# Fitting a nanobody to a DnaA N-terminal domain-containing protein

How can a binder cover an oily patch bordered by charge? On this target, a DnaA N-terminal domain-containing protein, Val71 and Phe75 on a helix and Met81 on a loop offer a nonpolar surface, while Asp64, Glu80 and Glu83 add acidic groups that need water or a polar partner.

All structures and outcomes here are computed, and none has been confirmed by experiment. Each variant is built on the running best and compared with it. Numbering is sequential along each chain, not an antibody scheme.

Target: MPLDLPTLRSQWNQVLDHLERTDRVTWIAFFDARLAALDGTTLTLDFSDSRKFGAPHEYSAVRDRQIQSLVAAIFSITGEMLEVVEK

Starting nanobody: DVQLQASGGGSVQAGGSLRLSCVASQNNKIFILMGWYRQVPGSQRERVALIHDDTTRYAGSVEGRFTISRDNAKNSIYLQMNNLKPEDSAVYYCRALSKRSYWGQGTQVTVSS

Predicted structure:
């Protein structure tokens, strides 16, 4: 029974709360993301609202580490291993 | 590129045990999460056991019978499968995640009643 997007949305605040406790810098990077799609084990995040307000979107090695922390938080709450991509 | 080599499958009678191994081809790559999935023909792959650091999660149907472990020095994971049942028969795939997922080729487990 694979995780679906409505279920992940219902747990997302718990994911963000876990992330805030364990990696506050990463929480700042992702708290305003929209959950755009969940296809199999690939979660797509949308940051269009952040770009409207001029916030820089980071695509560096720092961003890769932040995604790793997010993936660990998702696993802690949902028990699922998801890849995360950003649009 | 990274290849995952799964092994340890085979045929056993119900109640028996098997130990699966999965070794990554590049032992200097750090994976956030590793784990085991299984698939019966005609079905989707289902989660069996996942591990991050010392935190483990199991499918309810295998909890108490299967144990996942990890050896970071060998970049390997293992699945100890005890008290096997015919419904555990499947191809078992290992998975490792860094930035993207890598999947092994699978190893067949067949449990006879």
């Amino acid at each position: 029974m694979p995780l679906d997007l409505p279920t992940l949305r219902s747990q997302w605040n718990q994911v963000l709360d876990h992330l805030e406790r364990t990696d506050r810098v990463t929480w700042i990077a992702f708290f305003d993301a929209r959950l755009a799609a969940l296809d199999g084990t690939t979660l797509t995040l949308d940051f269009s609202d952040s770009r409207k307000f001029g916030a820089p979107h980071e695509y560096s090695a720092v961003r890769d580490r932040q995604i790793q922390s997010l993936v660990a938080a998702i696993f802690s709450i949902t028990g699922e291993m998801l890849e995360v991509v950003e649009k | 590129d990274v290849q995952l080599q799964a092994s340890g499958g085979g045929s056993v009678q119900a109640g028996g045990s098997l130990r699966l191994s999965c070794v990554a081809s590049q032992n200097n790559k750090i994976f956030i999460l590793m784990g085991w999935y299984r698939q019966v023909p005609g079905s989707q792959r289902e989660r069996v056991a996942l591990i991050h650091d010392d935190t483990t999660r199991y499918a309810g149907s295998v909890e108490g019978r299967f144990t996942i472990s990890r050896d970071n020095a060998k970049n390997s994971i293992y699945l100890q499968m005890n008290n096997l049942k015919p419904e555990d028969s499947a191809v078992y795939y290992c998975r490792a995640l860094s930035k993207r997922s890598y999947w092994g080729q699978g190893t067949q487990v067949t449990v006879s009643s």

## L33Q

The binder's Leu33, in CDR1, rests against the target's Phe75 and Met81. Can glutamine take its place?

Result: The change is predicted to impair binding severely, leaving no reliable model of the complex. A polar amide probably gives up water here without finding a partner.

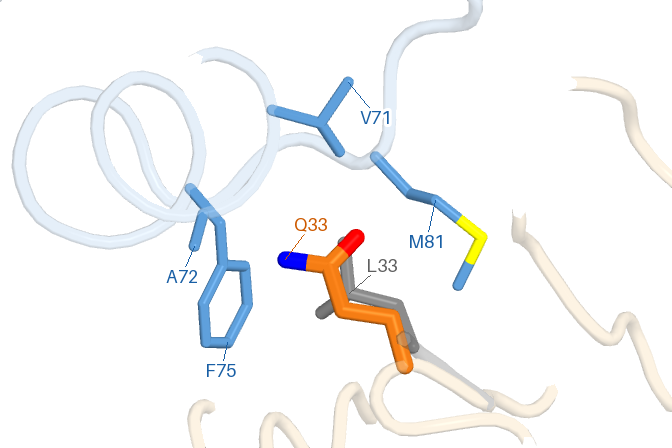
L33Q near the target's Val71, Ala72, Phe75 and Met81, with the old side chain gray, the new one orange and target residues blue, as in all close-ups. Dashes in these pictures mark polar contacts in a single prediction; a bond that most other predictions lack is treated as absent in the text.

## I32M

Next door, the binder's Ile32 lies against the target's Gln68. What does a longer, flexible methionine do?

Result: Predicted binding is essentially unchanged, so Ile32 stays. Met32 only grazes Gln68. Small shifts elsewhere, including the binder's Leu33 and Leu97 reaching the target's Val71, bring no net gain.

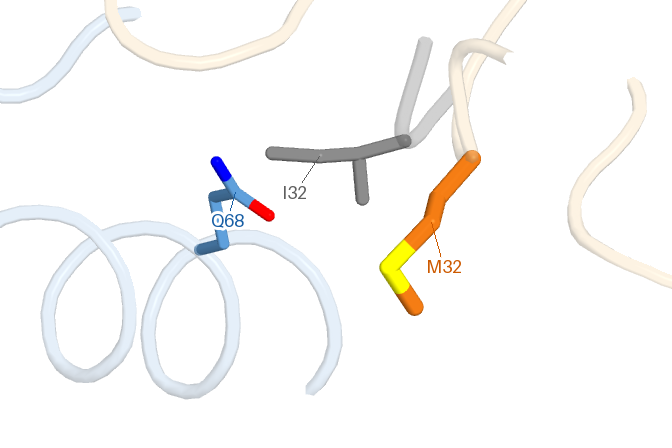
I32M beside the target's Gln68.

## H52Y

In CDR2, the binder's His52 touches the target's Phe75. How does tyrosine compare?

Result: This variant is predicted to impair binding greatly and yields no dependable pose. Two aromatic rings can pair well, but tyrosine may be too long for this space.

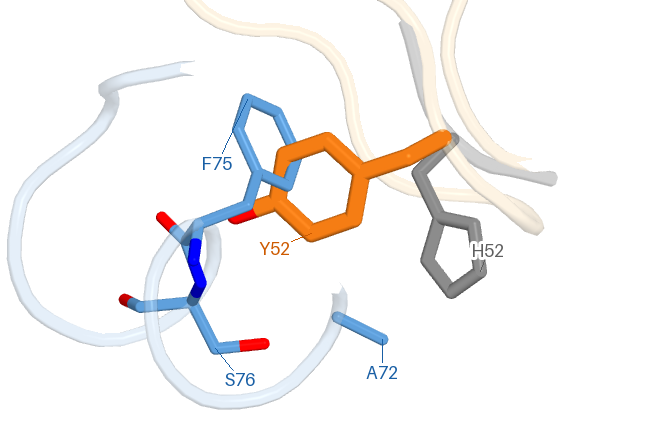
H52Y with the target's Ala72, Phe75 and Ser76.

## I32V

What if the binder's Ile32, against the target's Gln68, is shortened by one carbon?

Result: Valine is predicted to improve binding, and the variant becomes the running best. Val32 keeps the Gln68 contact, and the binder's His52 now reaches the target's Ala72. The smaller branch may let the loops settle closer to the helix.

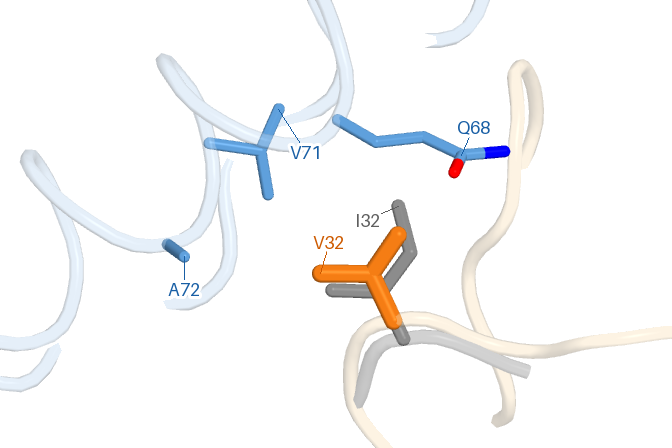
I32V with the target's Gln68, Val71 and Ala72.

## R95D + R100N

In CDR3, the binder's Arg95 hydrogen-bonds to the target's Thr41 and Met81 backbone and also leans on Met81. The binder's Arg100 just brushes the target's Glu83. What happens with aspartate and asparagine?

Result: Together they are predicted to impair binding sharply, with no trustworthy pose. Removing two positive charges and adding a negative one near an acidic surface is a plausible cause, though the changes cannot be separated.

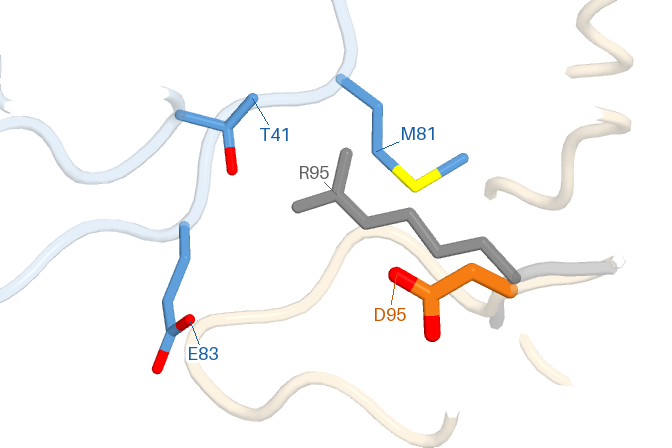
R95D near the target's Thr41, Met81 and Glu83.

## R95N + L97Y

The binder's Arg95 engages the target's Thr41 and Met81, while its Leu97 lies across Val71, Met81 and Glu83. Can an amide and an aromatic ring serve instead?

Result: The pair is predicted to impair binding heavily, and the binder cannot be placed with confidence. Asparagine may be too polar beside Met81, tyrosine too bulky, or both.

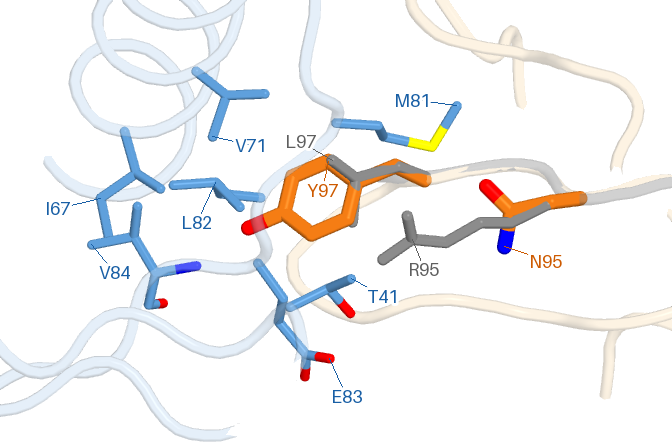
R95N + L97Y near the target's Thr41, Val71, Met81 and Glu83.

## L50E

The binder's Leu50, in CDR2, contacts the target's Phe75, Glu80 and Met81. How does glutamate fare there?

Result: It is predicted to impair binding drastically, and no credible complex emerges. The likely cost is twofold: a charge pressed against nonpolar side chains, and repulsion from Glu80.

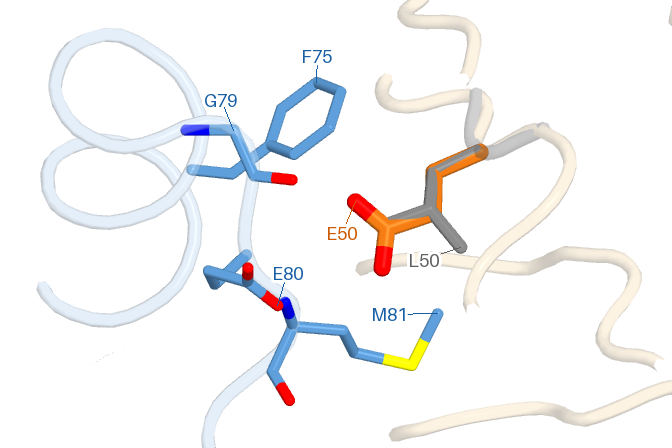
L50E with the target's Phe75, Gly79, Glu80 and Met81.

## L33V

In the running best, the binder's Leu33 touches the target's Val71, Phe75 and Met81. What does the shorter valine do?

Result: Predicted binding holds about level, and Leu33 is retained. Val33 loses Val71 but keeps Phe75 and Met81, while the binder's Val32 picks up the target's Ala72. A small hydrocarbon seems sufficient here.

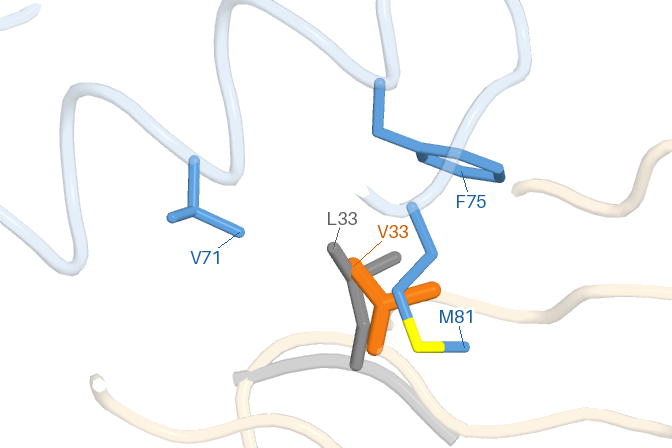
L33V with the target's Val71, Phe75 and Met81.

## L33Y

What if tyrosine replaces the binder's Leu33 against the same three target residues?

Result: The change is predicted to impair binding severely, with no reliable pose. The rigid ring and its hydroxyl probably do not fit where leucine and valine do.

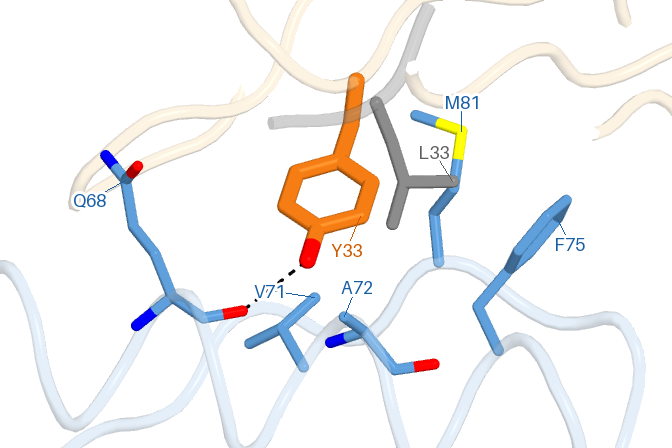
L33Y among the target's Gln68, Val71, Ala72, Phe75 and Met81.

## K99S

The binder's Lys99, in CDR3, lies against the target's Asp64 and forms a salt bridge with it. What follows from a small, neutral serine?

Result: Serine is predicted to improve binding and joins the running best. Ser99 hydrogen-bonds to Asp64 and fits against both it and the target's Ile67. The binder's Ser98 gains the target's Gln68, and Ala72 now meets Val32 instead of His52. Exposed salt bridges often contribute little, so a closer fit may outweigh the lost charge.

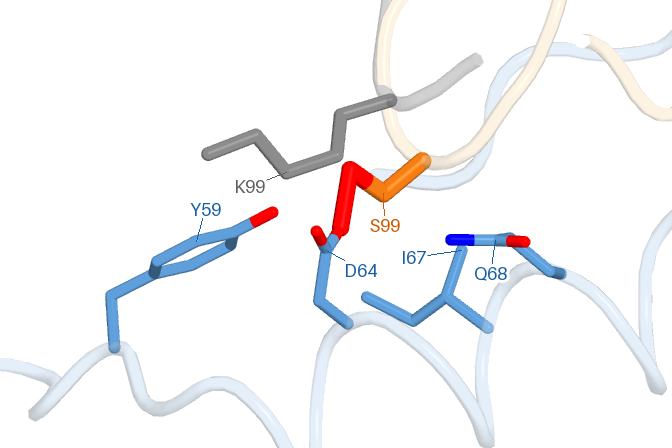
K99S with the target's Tyr59, Asp64, Ile67 and Gln68.

## R95Q

The binder's Arg95 still hydrogen-bonds to the target's Thr41 and Met81 backbone. Can glutamine, as the only change, stand in?

Result: It is predicted to impair binding greatly, leaving the pose uncertain. The shorter amide may fail to reach arginine's partners while still putting a polar group beside Met81.

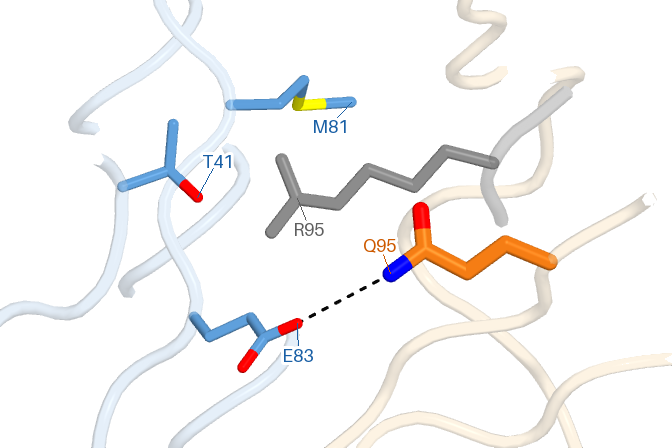
R95Q with the target's Thr41, Met81 and Glu83.

## L33I

The binder's Leu33 contacts the target's Val71, Phe75 and Met81. Does its isomer, isoleucine, behave differently?

Result: Isoleucine is predicted to improve binding and is carried forward. Ile33 keeps Phe75 and Met81 but loses Val71, and the binder's Ser98 leaves Gln68. These contacts do not explain the gain; isoleucine may simply match the surface better than leucine or valine.

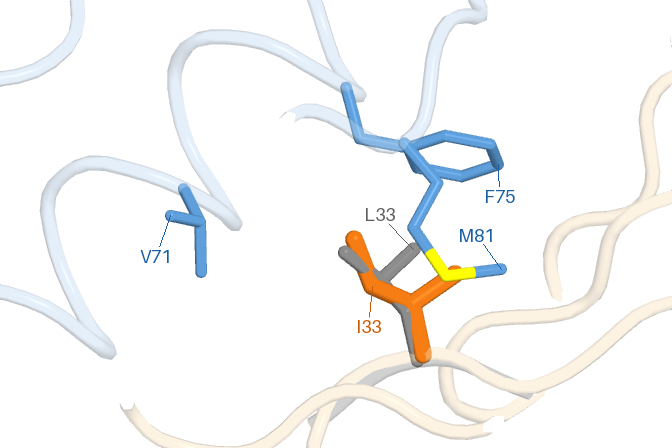
L33I with the target's Val71, Phe75 and Met81.

## L97I

The binder's Leu97 spans the target's Val71, Met81 and Glu83. What does the same swap do here?

Result: In this design it is predicted to impair binding sharply, and no dependable pose is found. Branching nearer the backbone may be hard to accommodate among the current CDR3 neighbors.

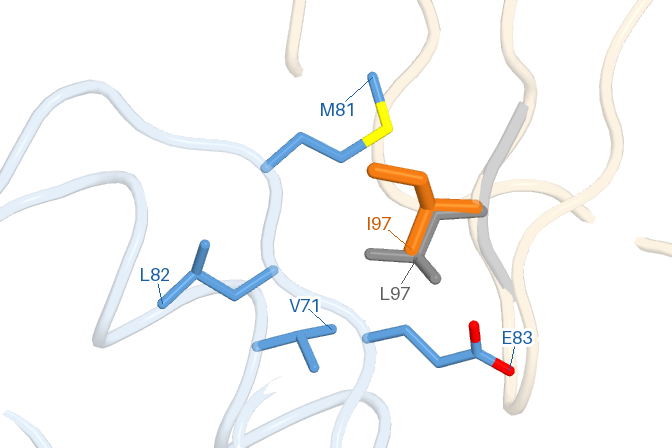
L97I with the target's Val71, Met81, Leu82 and Glu83.

## R95A + S101A

The binder's Arg95 bonds to the target's Thr41 and Met81 backbone. Its Ser101, also in CDR3, touches the target's Glu83 and makes a backbone hydrogen bond to it. What if both become alanine?

Result: The pair is predicted to improve binding and becomes the running best. Ala95 gives up the hydrogen bonds but still touches Met81, and Ala101 preserves both interactions with Glu83. The binder's framework residues Tyr37 and Trp103 now reach Met81.

Removing arginine's bulk may let these rings close in without leaving a stranded polar group, as glutamine might. Neither alanine is tested alone, so the credit belongs to the pair.

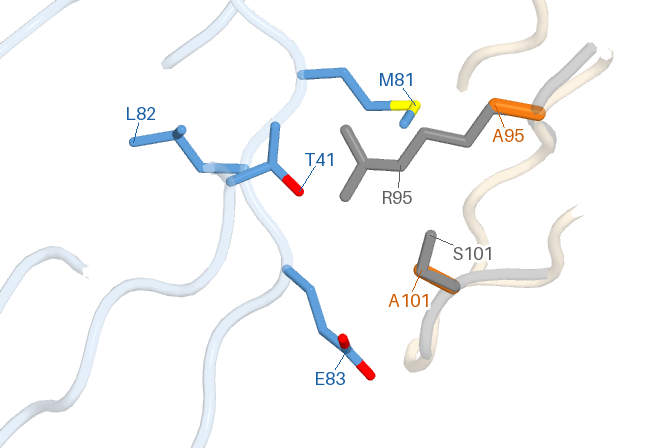
R95A + S101A with the target's Thr41, Met81, Leu82 and Glu83.

## L97I with Ala95 and Ala101

The binder's Leu97 still spans the target's Val71, Met81 and Glu83. How does isoleucine fare among these new neighbors?

Result: Predicted binding is about the same, so Leu97 remains. Ile97 keeps all three contacts, though the binder's Val32 loses Val71. The two alanines may leave room that was missing before, a reminder that a change's effect depends on its surroundings.

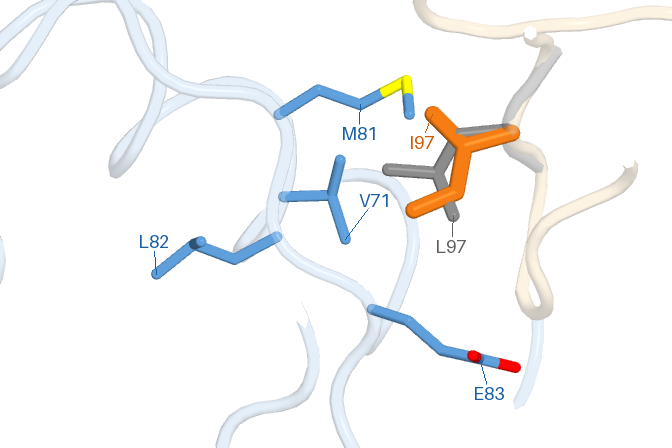
L97I with the target's Val71, Met81, Leu82 and Glu83.

## I30T + D54E

Neither the binder's Ile30 in CDR1 nor its Asp54 in CDR2 touches the target consistently. Do threonine and glutamate make a difference?

Result: Predicted binding is effectively unchanged, and the pair is not kept. Neither new residue makes a lasting contact, which probably explains the indifference.

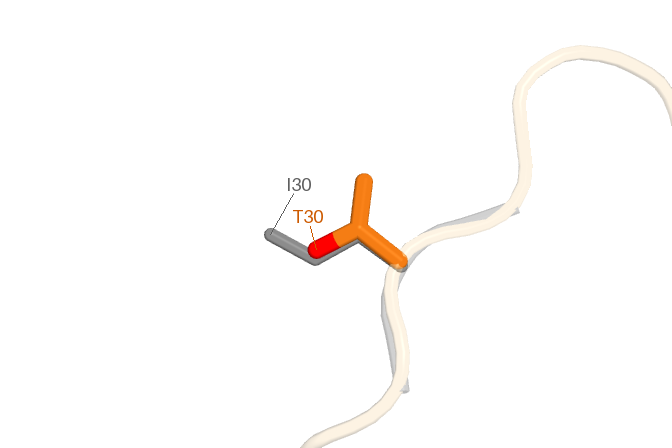
I30T, with no target residue close enough to be drawn.

## H52R

The binder's His52 rests on the target's Phe75. What does arginine, which can stack on aromatic rings, do there?

Result: It is predicted to impair binding severely, with no credible pose. As with tyrosine, a side chain longer than histidine may not fit, and arginine also brings a charge.

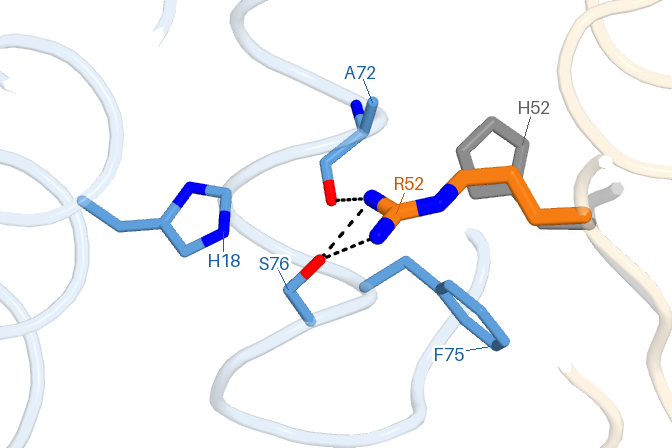
H52R with the target's His18, Ala72, Phe75 and Ser76.

## The best design

The best design carries I32V + L33I + R95A + K99S + S101A. It is predicted to improve binding greatly over the start, and its interface is modelled with confidence.

Final nanobody: DVQLQASGGGSVQAGGSLRLSCVASQNNKIFVIMGWYRQVPGSQRERVALIHDDTTRYAGSVEGRFTISRDNAKNSIYLQMNNLKPEDSAVYYCAALSSRAYWGQGTQVTVSS

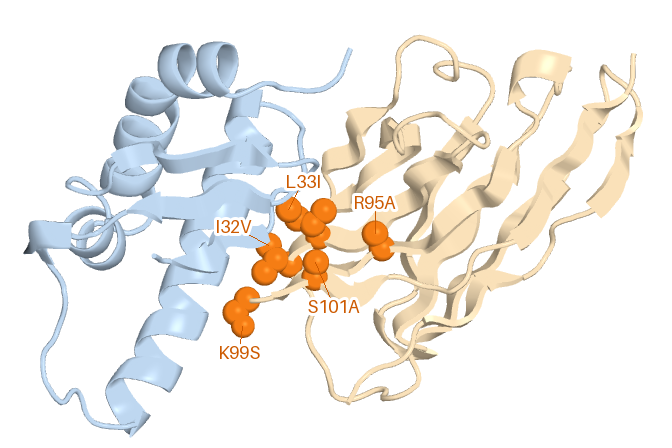
The whole final complex, with the target pale blue, the binder pale orange and side chains that differ from the start as orange spheres.

## What this target wants

The predictions favor close, largely nonpolar coverage of the target's Phe75 and Met81. The binder's Ile33 and Leu50 touch both. Its His52, Thr55 and Arg57 surround Phe75, while Tyr37, Ala95, Leu97 and Trp103 gather around Met81. Aliphatic side chains suit binder positions 33, 50 and 97, and histidine is the best of those tried at 52.

Small residues are favored nearby: valine at 32 against the target's Gln68, Val71 and Ala72, serine at 99 against Asp64 and Ile67, and alanines together at 95 and 101. Polar links persist from the binder's Arg47, never varied, to the target's Glu80 and Gly79 backbone, and from Ala101 to Glu83 through a backbone hydrogen bond.

The predictions argue against glutamine or tyrosine at 33, an acid at 50, longer side chains at 52 and mid-sized polar residues at 95, where only glutamine is tested alone. At 97, leucine is the safer choice, since isoleucine is tolerated only alongside the two alanines.